The binder covers a patch of short helices and loops on a cyanobacterial dephospho-CoA kinase, the enzyme that completes coenzyme A synthesis. The patch combines a partly hydrophobic helical face with flanking loops that offer acidic side chains, glutamines and exposed backbone. The binder is an antibody Fv with a heavy chain (HC) and a light chain (LC). Every structure and every verdict on binding here comes from computation, not experiment.

Target sequence: MDTKPPRQRLIGLTGGIATGKSTVTDYLQQKYSVPILDADLYARQAVEPGSEILVAIARRYGPEILDQQGQLKRQALGEIVFNNAEEKQWLESQIHPFVGRCFRSALAQLKQEQTVLLSIPLLFEAQLTDWVTEIWVVTCGPQQQVERLIKRNGLTEAEALARITSQMPLAEKVALADVVLDNSGQIADLEPQIIKAWHHR

Starting design: VH: QVQLVQSGAEVKKPGASVKVSCKASGYTFIAYWIGWFRQAPGQGLEWIGDIYLRNFLLNYNEIFKGKATMTADTSTNTAYMELSSLRSEDTAVYYCSRLNAVYGYQYWGQGTLVTVSS VL: DIQMTQRPDSLSASVGDRVTMSCKSSQSVYSEFAKVELLTWYQQKPGQPPKLLIYWVSYRYSGVPDRFSGSGSGTDFTFTISSLQPEDIATYYCQNLLSYPRTFGQGTKVEIK

A model of the two together, with the target as the first chain:
């Protein structure tokens, strides 16, 4: 990456799947008006109907991957890549450059902001730690991750476990974090941790 | 149901300006490009430009640069195309259309006739 | 710029006839990134906006009758109506979707004898 580190505070927020990163971002946005840059939102934008990436996806998997309006059937694509590491790698190779361009563009427009939060679930796996000045990891119990994925995403237990195990182990992320936010309890237990981390120097 | 509803016909004198509107419904407005087209009587289709509604990226046909201005209002889901310094050869039906990168210009407005006469 | 040339400018045929028309691009419409030719066909009936028929040279858009087809590669493309119907009276356009500027052929007008 050819980007120079800014003097700005750049918080890289990551954690395990279904650990509650959105709770952290929602709180910071509401309480401190922090600009939030979301890798998952950019990844969804990468496959919008105006994108050449959608053309490549439709070419590879056939036009039936699109609905009647010409939008990507995201669940169908998810099922394809969930069961095939080679297809997942191909899809990521199409999307990741777009996400990177979105981050660079957004950060350039936010140079006057004192603090920006970058929500990047795969911060470590994508080797993006040089993009940020501090790393926050949201954690919860492994059984909680499975239960939350089943409830939130309608997955089977096997599908939830496969998603969790496809990422760097959460304990390794915790070991590399500057801040660990424990979301194993109630939401009210998380807020004091966020406040402390926000004021951390 | 995707709909693009354009403003009504306009009659203008040479030298005036006209602003055609295209109100979109039935889809996520900012997720798509809107294209603008001109069709003079008895003639083929001519591309004016495309606008991406999320961040207002613009691609103009060179022959319309300085002549056409594309804008949008995301609070009303309405795209606009303004023509300046109208001449009689600008008499045409003007269309908006929603672009899909796979299919092409998938949904079209009904067209807006602009007549320029002295 | 990619220029699109259609032939003929107009044609007349009887109901049930096979109708063909050509579209030639001044250069390739192949996307190396997407691995597909971005050549699109539209139908425009009098007084109506254009209607998308064919994308990627030969793929029929949803709801398009199977009598409409496209073929070709490189810079030479063909649009075919296998059995002309009265409602097919229209002008047909090919279009470059690969690059800017977006360019159309001048159109082929189809009439019934």
């Amino acid at each position: 990456m050819d980007t120079k580190p800014p003097r700005q505070r750049l918080i890289g927020l990551t954690g395990g799947i279904a650990t509650g990163k959105s709770t952290v971002t929602d709180y910071l946005q509401q309480k401190y008006s922090v600009p939030i840059l979301d890798a998952d939102l950019y990844a969804r934008q990468a496959v919008e109907p105006g994108s050449e990436i959608l053309v490549a996806i439709a070419r590879r998997y056939g036009p039936e991957i699109l609905d009647q309006q010409g939008q990507l059937k995201r669940q169908a694509l998810g099922e394809i890549v969930f069961n095939n590491a080679e297809e997942k790698q191909w899809l990521e190779s199409q999307i990741h450059p777009f996400v990177g361009r979105c981050f660079r563009s957004a950060l350039a427009q936010l140079k006057q902001e004192q603090t920006v939060l970058l929500s990047i679930p795969l911060l470590f796996e994508a080797q993006l730690t040089d993009w940020v000045t501090e790393i926050w990891v949201v954690t919860c119990g492994p059984q909680q991750q499975v239960e939350r994925l089943i409830k939130r995403n309608g997955l089977t237990e096997a599908e939830a476990l496969a998603r969790i195990t496809s990422q760097m182990p959460l304990a390794e992320k915790v070991a590399l974090a500057d801040v660990v936010l424990d979301n194993s309890g109630q939401i009210a237990d998380l807020e004091p941790q966020i406040i402390k981390a926000w004021h951390h120097r | 149901q995707v709909q693009l509803v354009q403003s009504g016909a306009e009659v203008k004198k040479p030298g005036a300006s006209v602003k055609v509107s295209c109100k979109a419904s039935g889809y996520t407005f900012i997720a798509y490009w809107i294209g603008w087209f001109r069709q003079a009587p008895g003639q083929g289709l001519e591309w004016i430009g495309d606008i991406y509604l999320r961040n207002f990226l613009l691609n103009y046909n060179e022959i319309f640069k300085g002549k056409a201005t594309m804008t949008a209002d995301t609070s009303t889901n309405t795209a606009y195309m303004e023509l300046s310094s109208l001449r009689s050869e600008d008499t045409a039906v003007y269309y908006c259309s929603r672009l899909n990168a796979v299919y092409g210009y998938q949904y079209w407005g009904q067209g807006t006739l602009v007549t320029v006469s002295s | 710029d990619i220029q699109m040339t259609q032939r003929p400018d107009s044609l007349s045929a009887s109901v049930g006839d096979r109708v063909t028309m050509s579209c030639k691009s001044s250069q390739s419409v192949y996307s190396e990134f997407a691995k597909v030719e971005l050549l699109t066909w539209y139908q425009q009936k009098p007084g109506q906006p254009p209607k998308l028929l064919i994308y990627w040279v030969s793929y029929r858009y949803s709801g398009v009758p199977d009598r409409f087809s496209g073929s070709g590669s490189g810079t030479d493309f063909t649009f075919t109506i296998s059995s002309l119907q009265p409602e097919d009276i229209a002008t047909y356009y090919c279009q470059n979707l690969l690059s800017y500027p977006r360019t159309f052929g001048q159109g082929t007008k189809v009439e019934i004898k």

Numbering runs sequentially along each chain rather than by an antibody scheme. Residues marked HC or LC belong to the binder, and all others to the target.

At the start, CDR-H3 lies across the patch, with HC Val102 against Leu54, Val55, Ala58 and Leu66. The other heavy-chain loops meet Glu48 and Pro49, while the light chain follows the surface from Glu52 to Pro63. Each mutant is built from and compared with the best design so far, called the working design.

We begin with LC Phe33→Ser, in CDR-L1, where the phenyl ring rests against Glu52 and Ile53. The result is a large predicted loss, and the substitution is dropped. No reliable bound arrangement emerges. Serine is small and polar, so it probably cannot replace the ring's cover over Ile53 and the aliphatic part of Glu52.

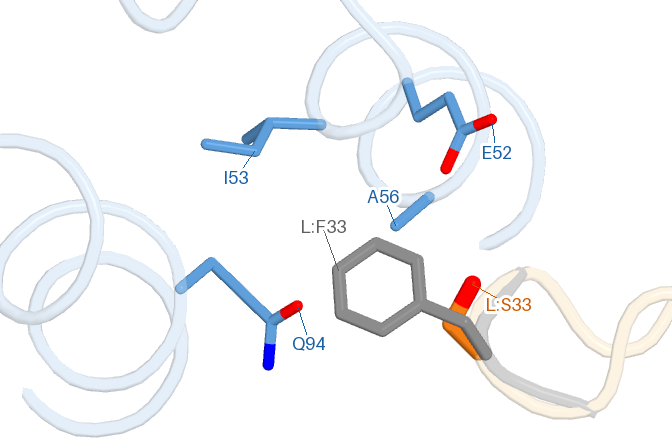
LC Phe33→Ser near Glu52, Ile53, Ala56 and Gln94, with the old side chain in gray, the new one in orange and target residues in blue. Here and below, any dashes link polar atoms that lie close in one sampled model; the text goes by what most predictions agree on, which may be fewer bonds.

LC Tyr61→Arg changes a CDR-L2 residue that only grazes Gln68. Predicted binding is about the same, so tyrosine stays. The arginine hydrogen-bonds to the Gln68 backbone, but HC Gln106 loses its bond to the Gln69 backbone, and the two effects may cancel.

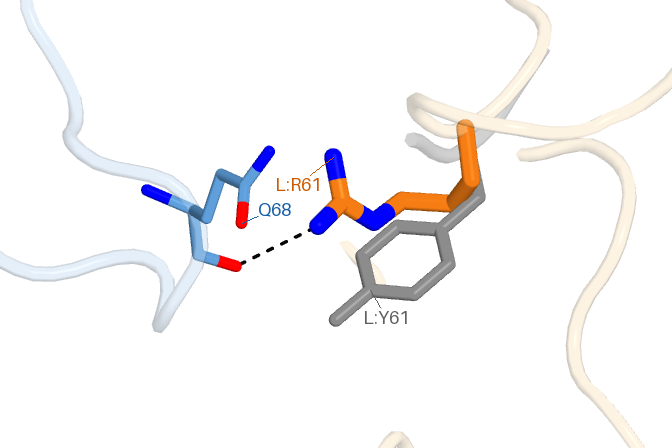
LC Tyr61→Arg beside Gln68.

Next comes HC Arg54→Lys / HC Asn100→Asp / HC Tyr103→Leu. In CDR-H2, the arginine lies against Gln45 and forms a salt bridge with Glu48. In CDR-H3, the asparagine hydrogen-bonds to the Gly70 backbone, and the tyrosine touches Leu66 and Gly70. This mutant is a far poorer predicted binder and is discarded. Its placement on the target is uncertain. Lysine has less reach than arginine, aspartate lacks the amide's hydrogen-bond donor, and leucine has no flat ring, but these possible causes cannot be separated.

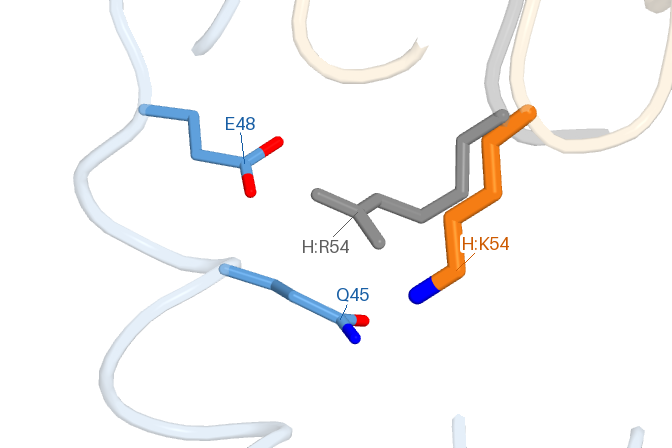
HC Arg54→Lys, overlaid on the working design's pose, with Gln45 and Glu48.

HC Arg98→His alters the base of CDR-H3, where arginine hydrogen-bonds to the Gln69 backbone. The prediction hardly moves, and arginine is retained. The shorter histidine makes no lasting contact with the target, which suggests that this hydrogen bond is dispensable.

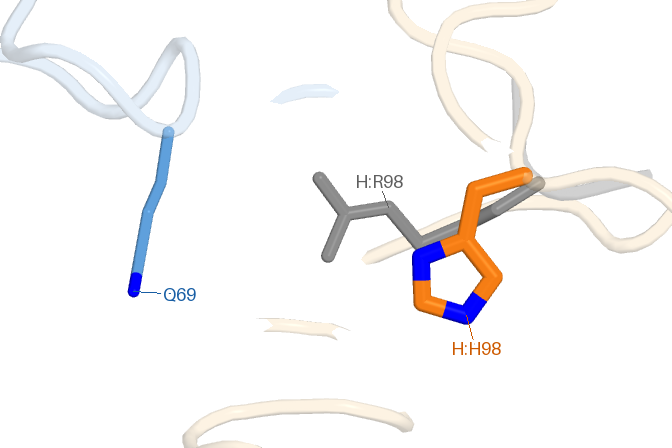
HC Arg98→His near Gln69.

LC Lys35→Ala is in CDR-L1, at a residue whose own backbone hydrogen-bonds to Arg59. A large predicted loss follows, so lysine stays. The complex can no longer be modelled with confidence. The contacts do not explain this, because alanine has the same backbone groups; perhaps the lysine side chain helps hold the loop in shape.

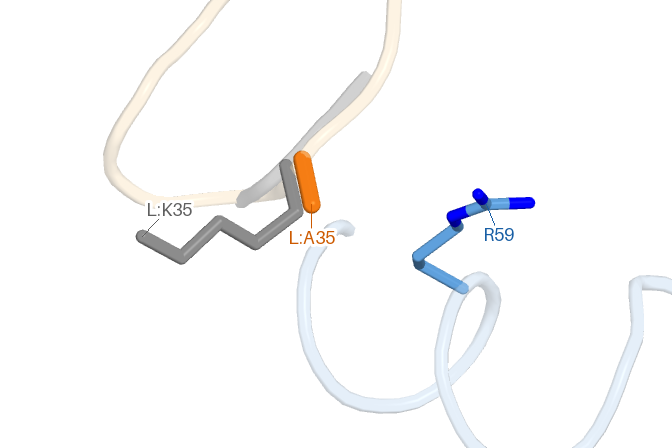
LC Lys35→Ala next to Arg59.

HC Tyr52→Lys replaces a CDR-H2 tyrosine that hydrogen-bonds to Glu48. The mutant is a better predicted binder and becomes the working design. Lysine makes no persistent target contact, so direct interactions do not account for the gain. A positive charge in the neighbourhood of Glu48 may help from a distance.

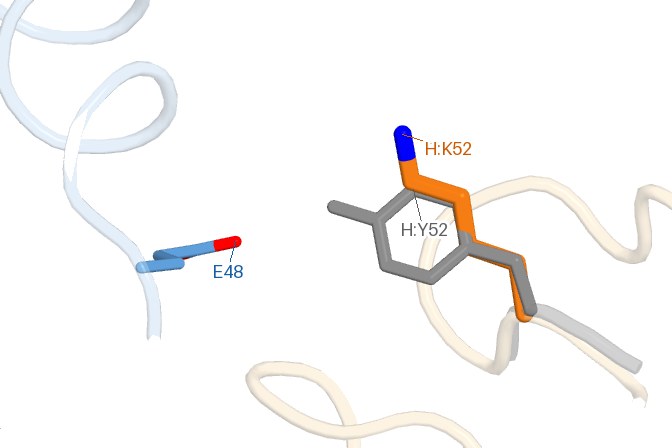
HC Tyr52→Lys near Glu48.

In CDR-H1, HC Ala31→Glu lengthens a side chain that now only brushes Glu48, Pro49 and Gly50. This gives a predicted gain and is carried forward with HC Lys52. The glutamate lies against Glu48 and hydrogen-bonds to Gln71. These contacts apparently outweigh the repulsion between neighbouring acids, which HC Arg54 and HC Lys52 may soften.

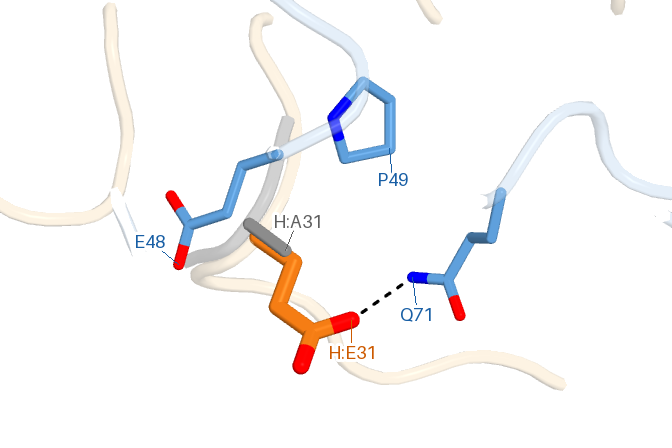
HC Ala31→Glu with Glu48, Pro49 and Gln71.

HC Asn100→Thr removes the CDR-H3 amide that bonds to the Gly70 backbone. There is no clear predicted change, and the working design keeps asparagine. Threonine settles against Pro49, and the surrounding contacts rearrange. HC Tyr32 and HC Tyr103 gain hydrogen bonds to the backbone of Gln69 and Asp67 respectively, and HC Gln106 shifts from the Gln69 backbone to that of Gln68. Meanwhile HC Val2 leaves Gln69 and HC Val102 leaves Leu54. The exchange seems roughly even.

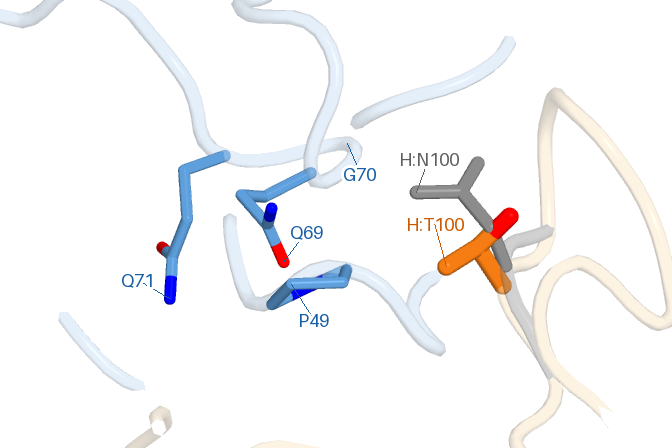
HC Asn100→Thr among Pro49, Gln69, Gly70 and Gln71.

Now consider HC Asn100→Thr / HC Ala101→Leu / LC Glu32→Asp. The asparagine bonds to Gly70 as before. The alanine touches Gly50 and shares a main-chain hydrogen bond with Pro49, while the CDR-L1 glutamate has no stable target contact. The combination is a better predicted binder, and all three substitutions enter the working design.

HC Leu101 preserves the main-chain bond and the Gly50 contact while reaching Glu52 and Val55. HC Thr100 lies on Pro49 and Gly70, and LC Asp32 stays clear of the target. HC Tyr32 again bonds to the Gln69 backbone, and HC Gln106 again moves to Gln68. Since threonine alone was neutral, fuller hydrophobic packing by leucine is a plausible explanation, although no mutant isolates it.

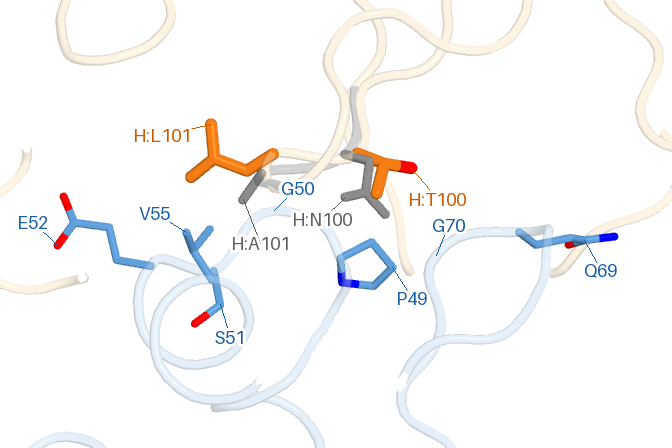
HC Ala101→Leu / HC Asn100→Thr with Pro49, Gly50, Glu52, Val55 and Gly70.

HC Tyr32→Phe / HC Leu101→Pro / LC Phe33→Tyr involves three loops. The CDR-H1 tyrosine touches Pro49 and Gln71 and hydrogen-bonds to Gln71 and the Gln69 backbone. The leucine bonds to Pro49 and covers Gly50, Glu52 and Val55, and the phenylalanine sits on Glu52 and Ile53. Together the substitutions bring a large predicted loss, and none is kept.

Without a hydroxyl, HC Phe32 loses its hydrogen bonds and touches only Pro49. HC Pro101, lacking a backbone NH, cannot bond to Pro49, and it also leaves Val55. LC Tyr33 contacts Ile53 and Ala56 and bonds to Gln94, while HC Glu31 and HC Trp33 gain bonds to the Gly50 backbone. The additions apparently fail to compensate, though no single substitution can be blamed.

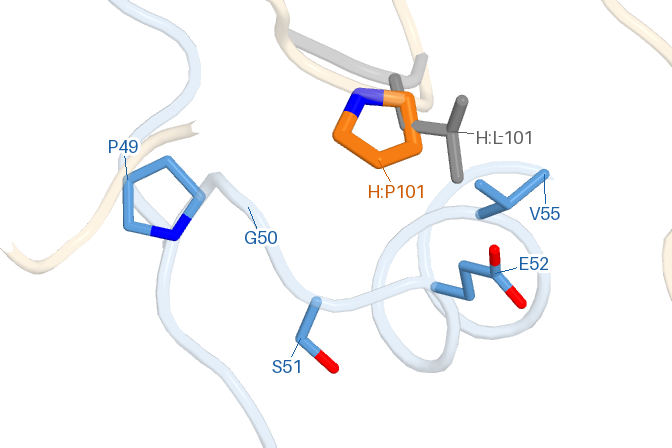
HC Leu101→Pro beside Pro49, Gly50, Glu52 and Val55.

In HC Trp33→Tyr / HC Leu101→Val / HC Val102→Ala, every side chain shrinks. The CDR-H1 tryptophan only skims Gly50, the leucine spans Gly50, Glu52 and Val55, and the valine nestles among Val55, Ala58 and Leu66. Predicted binding falls sharply, so the working design stands. HC Tyr33 meets Gly50, and HC Val101 keeps the Pro49 bond but loses Glu52. HC Ala102 scarcely reaches Val55 and Leu66. Thinner packing at the centre is a likely cause, although the three effects are entangled.

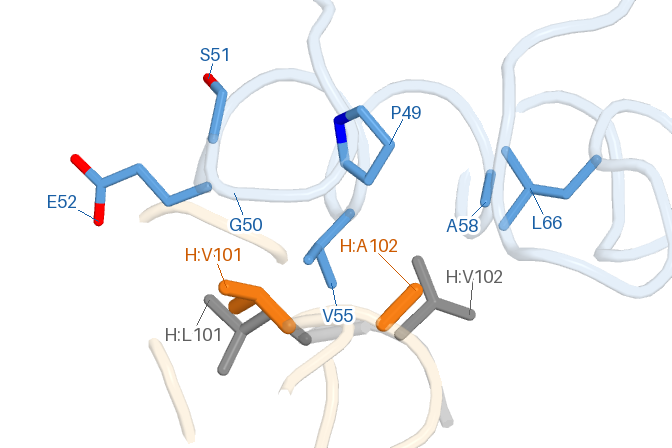
HC Leu101→Val / HC Val102→Ala with Pro49, Glu52, Val55, Ala58 and Leu66.

HC Leu57→Glu puts a charge on a CDR-H2 position that has no regular contact with the target. The prediction is essentially unchanged, and leucine remains. Glutamate also stays off the target, which probably explains why so different a side chain is tolerated.

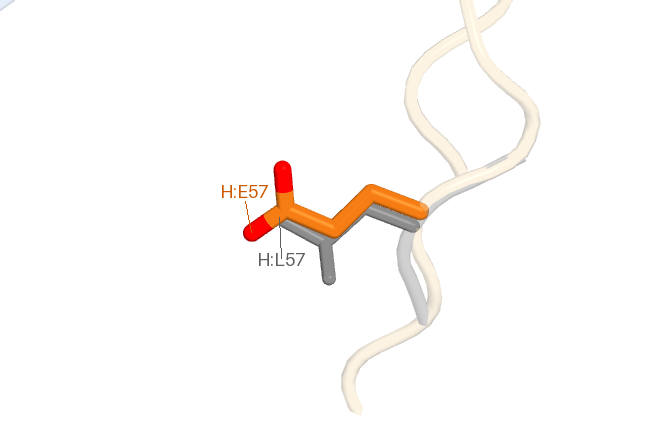
HC Leu57→Glu, with no target residue close enough to draw.

HC Leu101→Ile / LC Tyr61→Asn / LC Ser62→Thr combines a swap of the leucine over Gly50, Glu52 and Val55 with changes to CDR-L2 residues that just reach Gln68. The mutant is a much poorer predicted binder and is set aside.

Isoleucine keeps the leucine's contacts and adds Ser51. LC Asn61 has no lasting contact, and LC Thr62 leans on Gln68. Nearby, HC Glu31 and HC Trp33 gain bonds to Gly50, while HC Val2, HC Tyr32 and HC Thr100 lose packing along Gln69 to Gln71. Branching close to the backbone at HC position 101 might shift the fit, but the contacts do not clearly explain so large a loss.

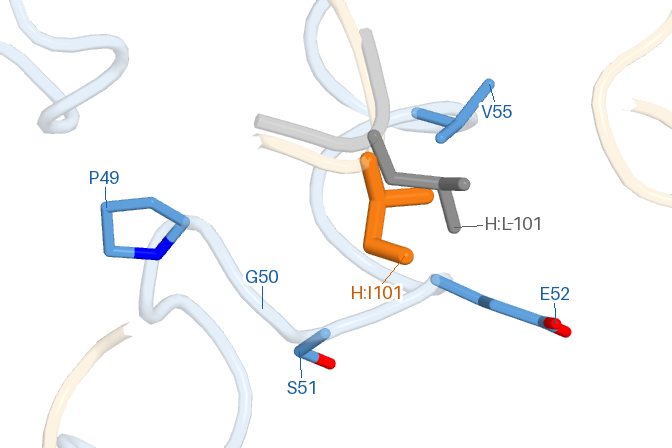
HC Leu101→Ile with Pro49, Gly50, Ser51, Glu52 and Val55.

LC Tyr59→Ile replaces a CDR-L2 ring that lies against Pro63. The outcome is a large predicted loss, and tyrosine is kept. No dependable binding geometry is found. Aromatic faces pair well with proline rings, and a branched aliphatic side chain probably cannot reproduce that fit.

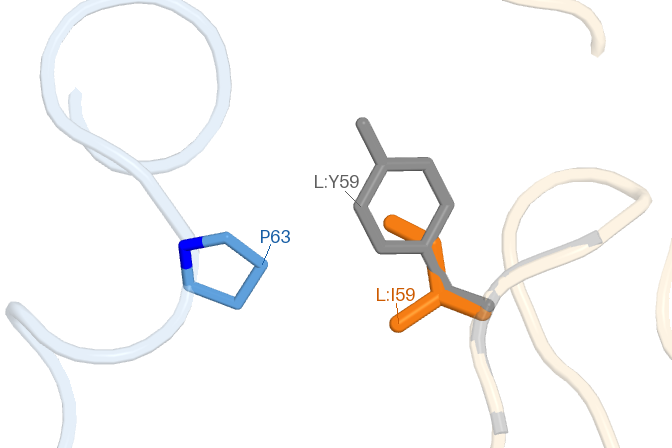
LC Tyr59→Ile, overlaid on the working design's pose, beside Pro63.

HC Leu58→Thr changes another CDR-H2 residue without a consistent target contact. It brings neither a predicted gain nor a loss, and is not adopted. Threonine likewise stays out of the interface, presumably leaving little to affect.

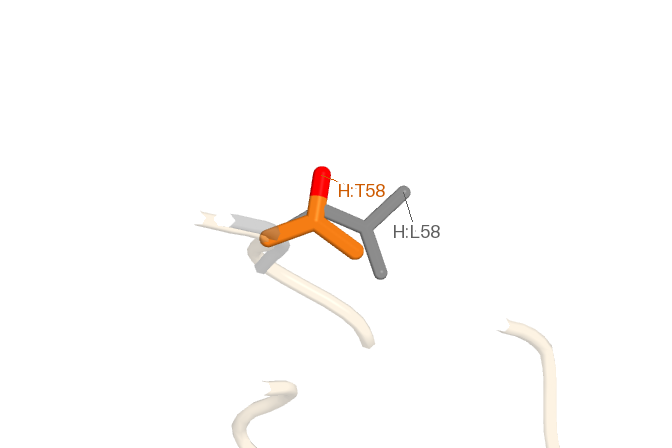
HC Leu58→Thr, with no target residue near enough to show.

The best design overall therefore carries HC Ala31→Glu / HC Tyr52→Lys / HC Asn100→Thr / HC Ala101→Leu / LC Glu32→Asp. It is a far better predicted binder than the starting Fv, and its interface is modelled with confidence.

Final design: VH: QVQLVQSGAEVKKPGASVKVSCKASGYTFIEYWIGWFRQAPGQGLEWIGDIKLRNFLLNYNEIFKGKATMTADTSTNTAYMELSSLRSEDTAVYYCSRLTLVYGYQYWGQGTLVTVSS VL: DIQMTQRPDSLSASVGDRVTMSCKSSQSVYSDFAKVELLTWYQQKPGQPPKLLIYWVSYRYSGVPDRFSGSGSGTDFTFTISSLQPEDIATYYCQNLLSYPRTFGQGTKVEIK

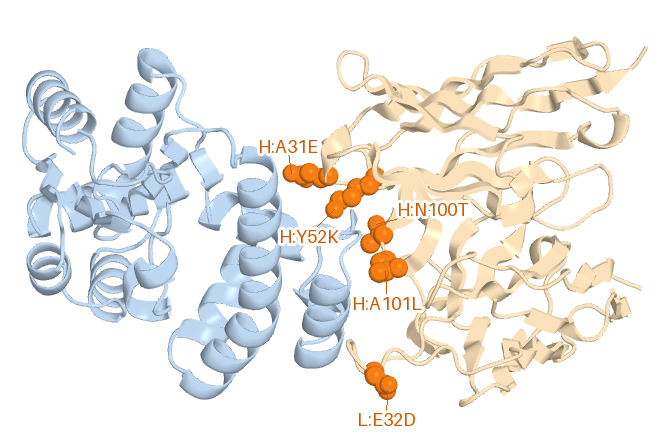
The whole final complex, with the target in pale blue, the binder in pale orange and the side chains that differ from the start as orange spheres.

For this target, the predictions favor a well-filled hydrophobic centre. HC Leu101 and HC Val102 cover Val55 and its neighbours, with the backbone NH of HC Leu101 available to Pro49. They also favor aromatic rings at LC Phe33, over Ile53, and LC Tyr59, over Pro63, along with lysine at LC position 35. LC Trp56 lies along the helix too, but its contribution is untested.

On the polar side, the preferred design has HC Arg54 paired with Glu48 and HC Lys52 nearby, while HC Glu31 and the hydroxyl of HC Tyr32 bond to Gln71. The substitutions tried individually at HC positions 57, 58, 98 and 100 and LC position 61 make little predicted difference.

The predictions argue against removing the rings at LC positions 33 and 59 or truncating LC Lys35. Proline, valine or isoleucine at HC position 101, and alanine at HC position 102, also look unfavorable, though each appears only alongside other substitutions. Extra hydrogen bonds alone do not ensure a predicted gain, so preserve the packing against the helix before adding them.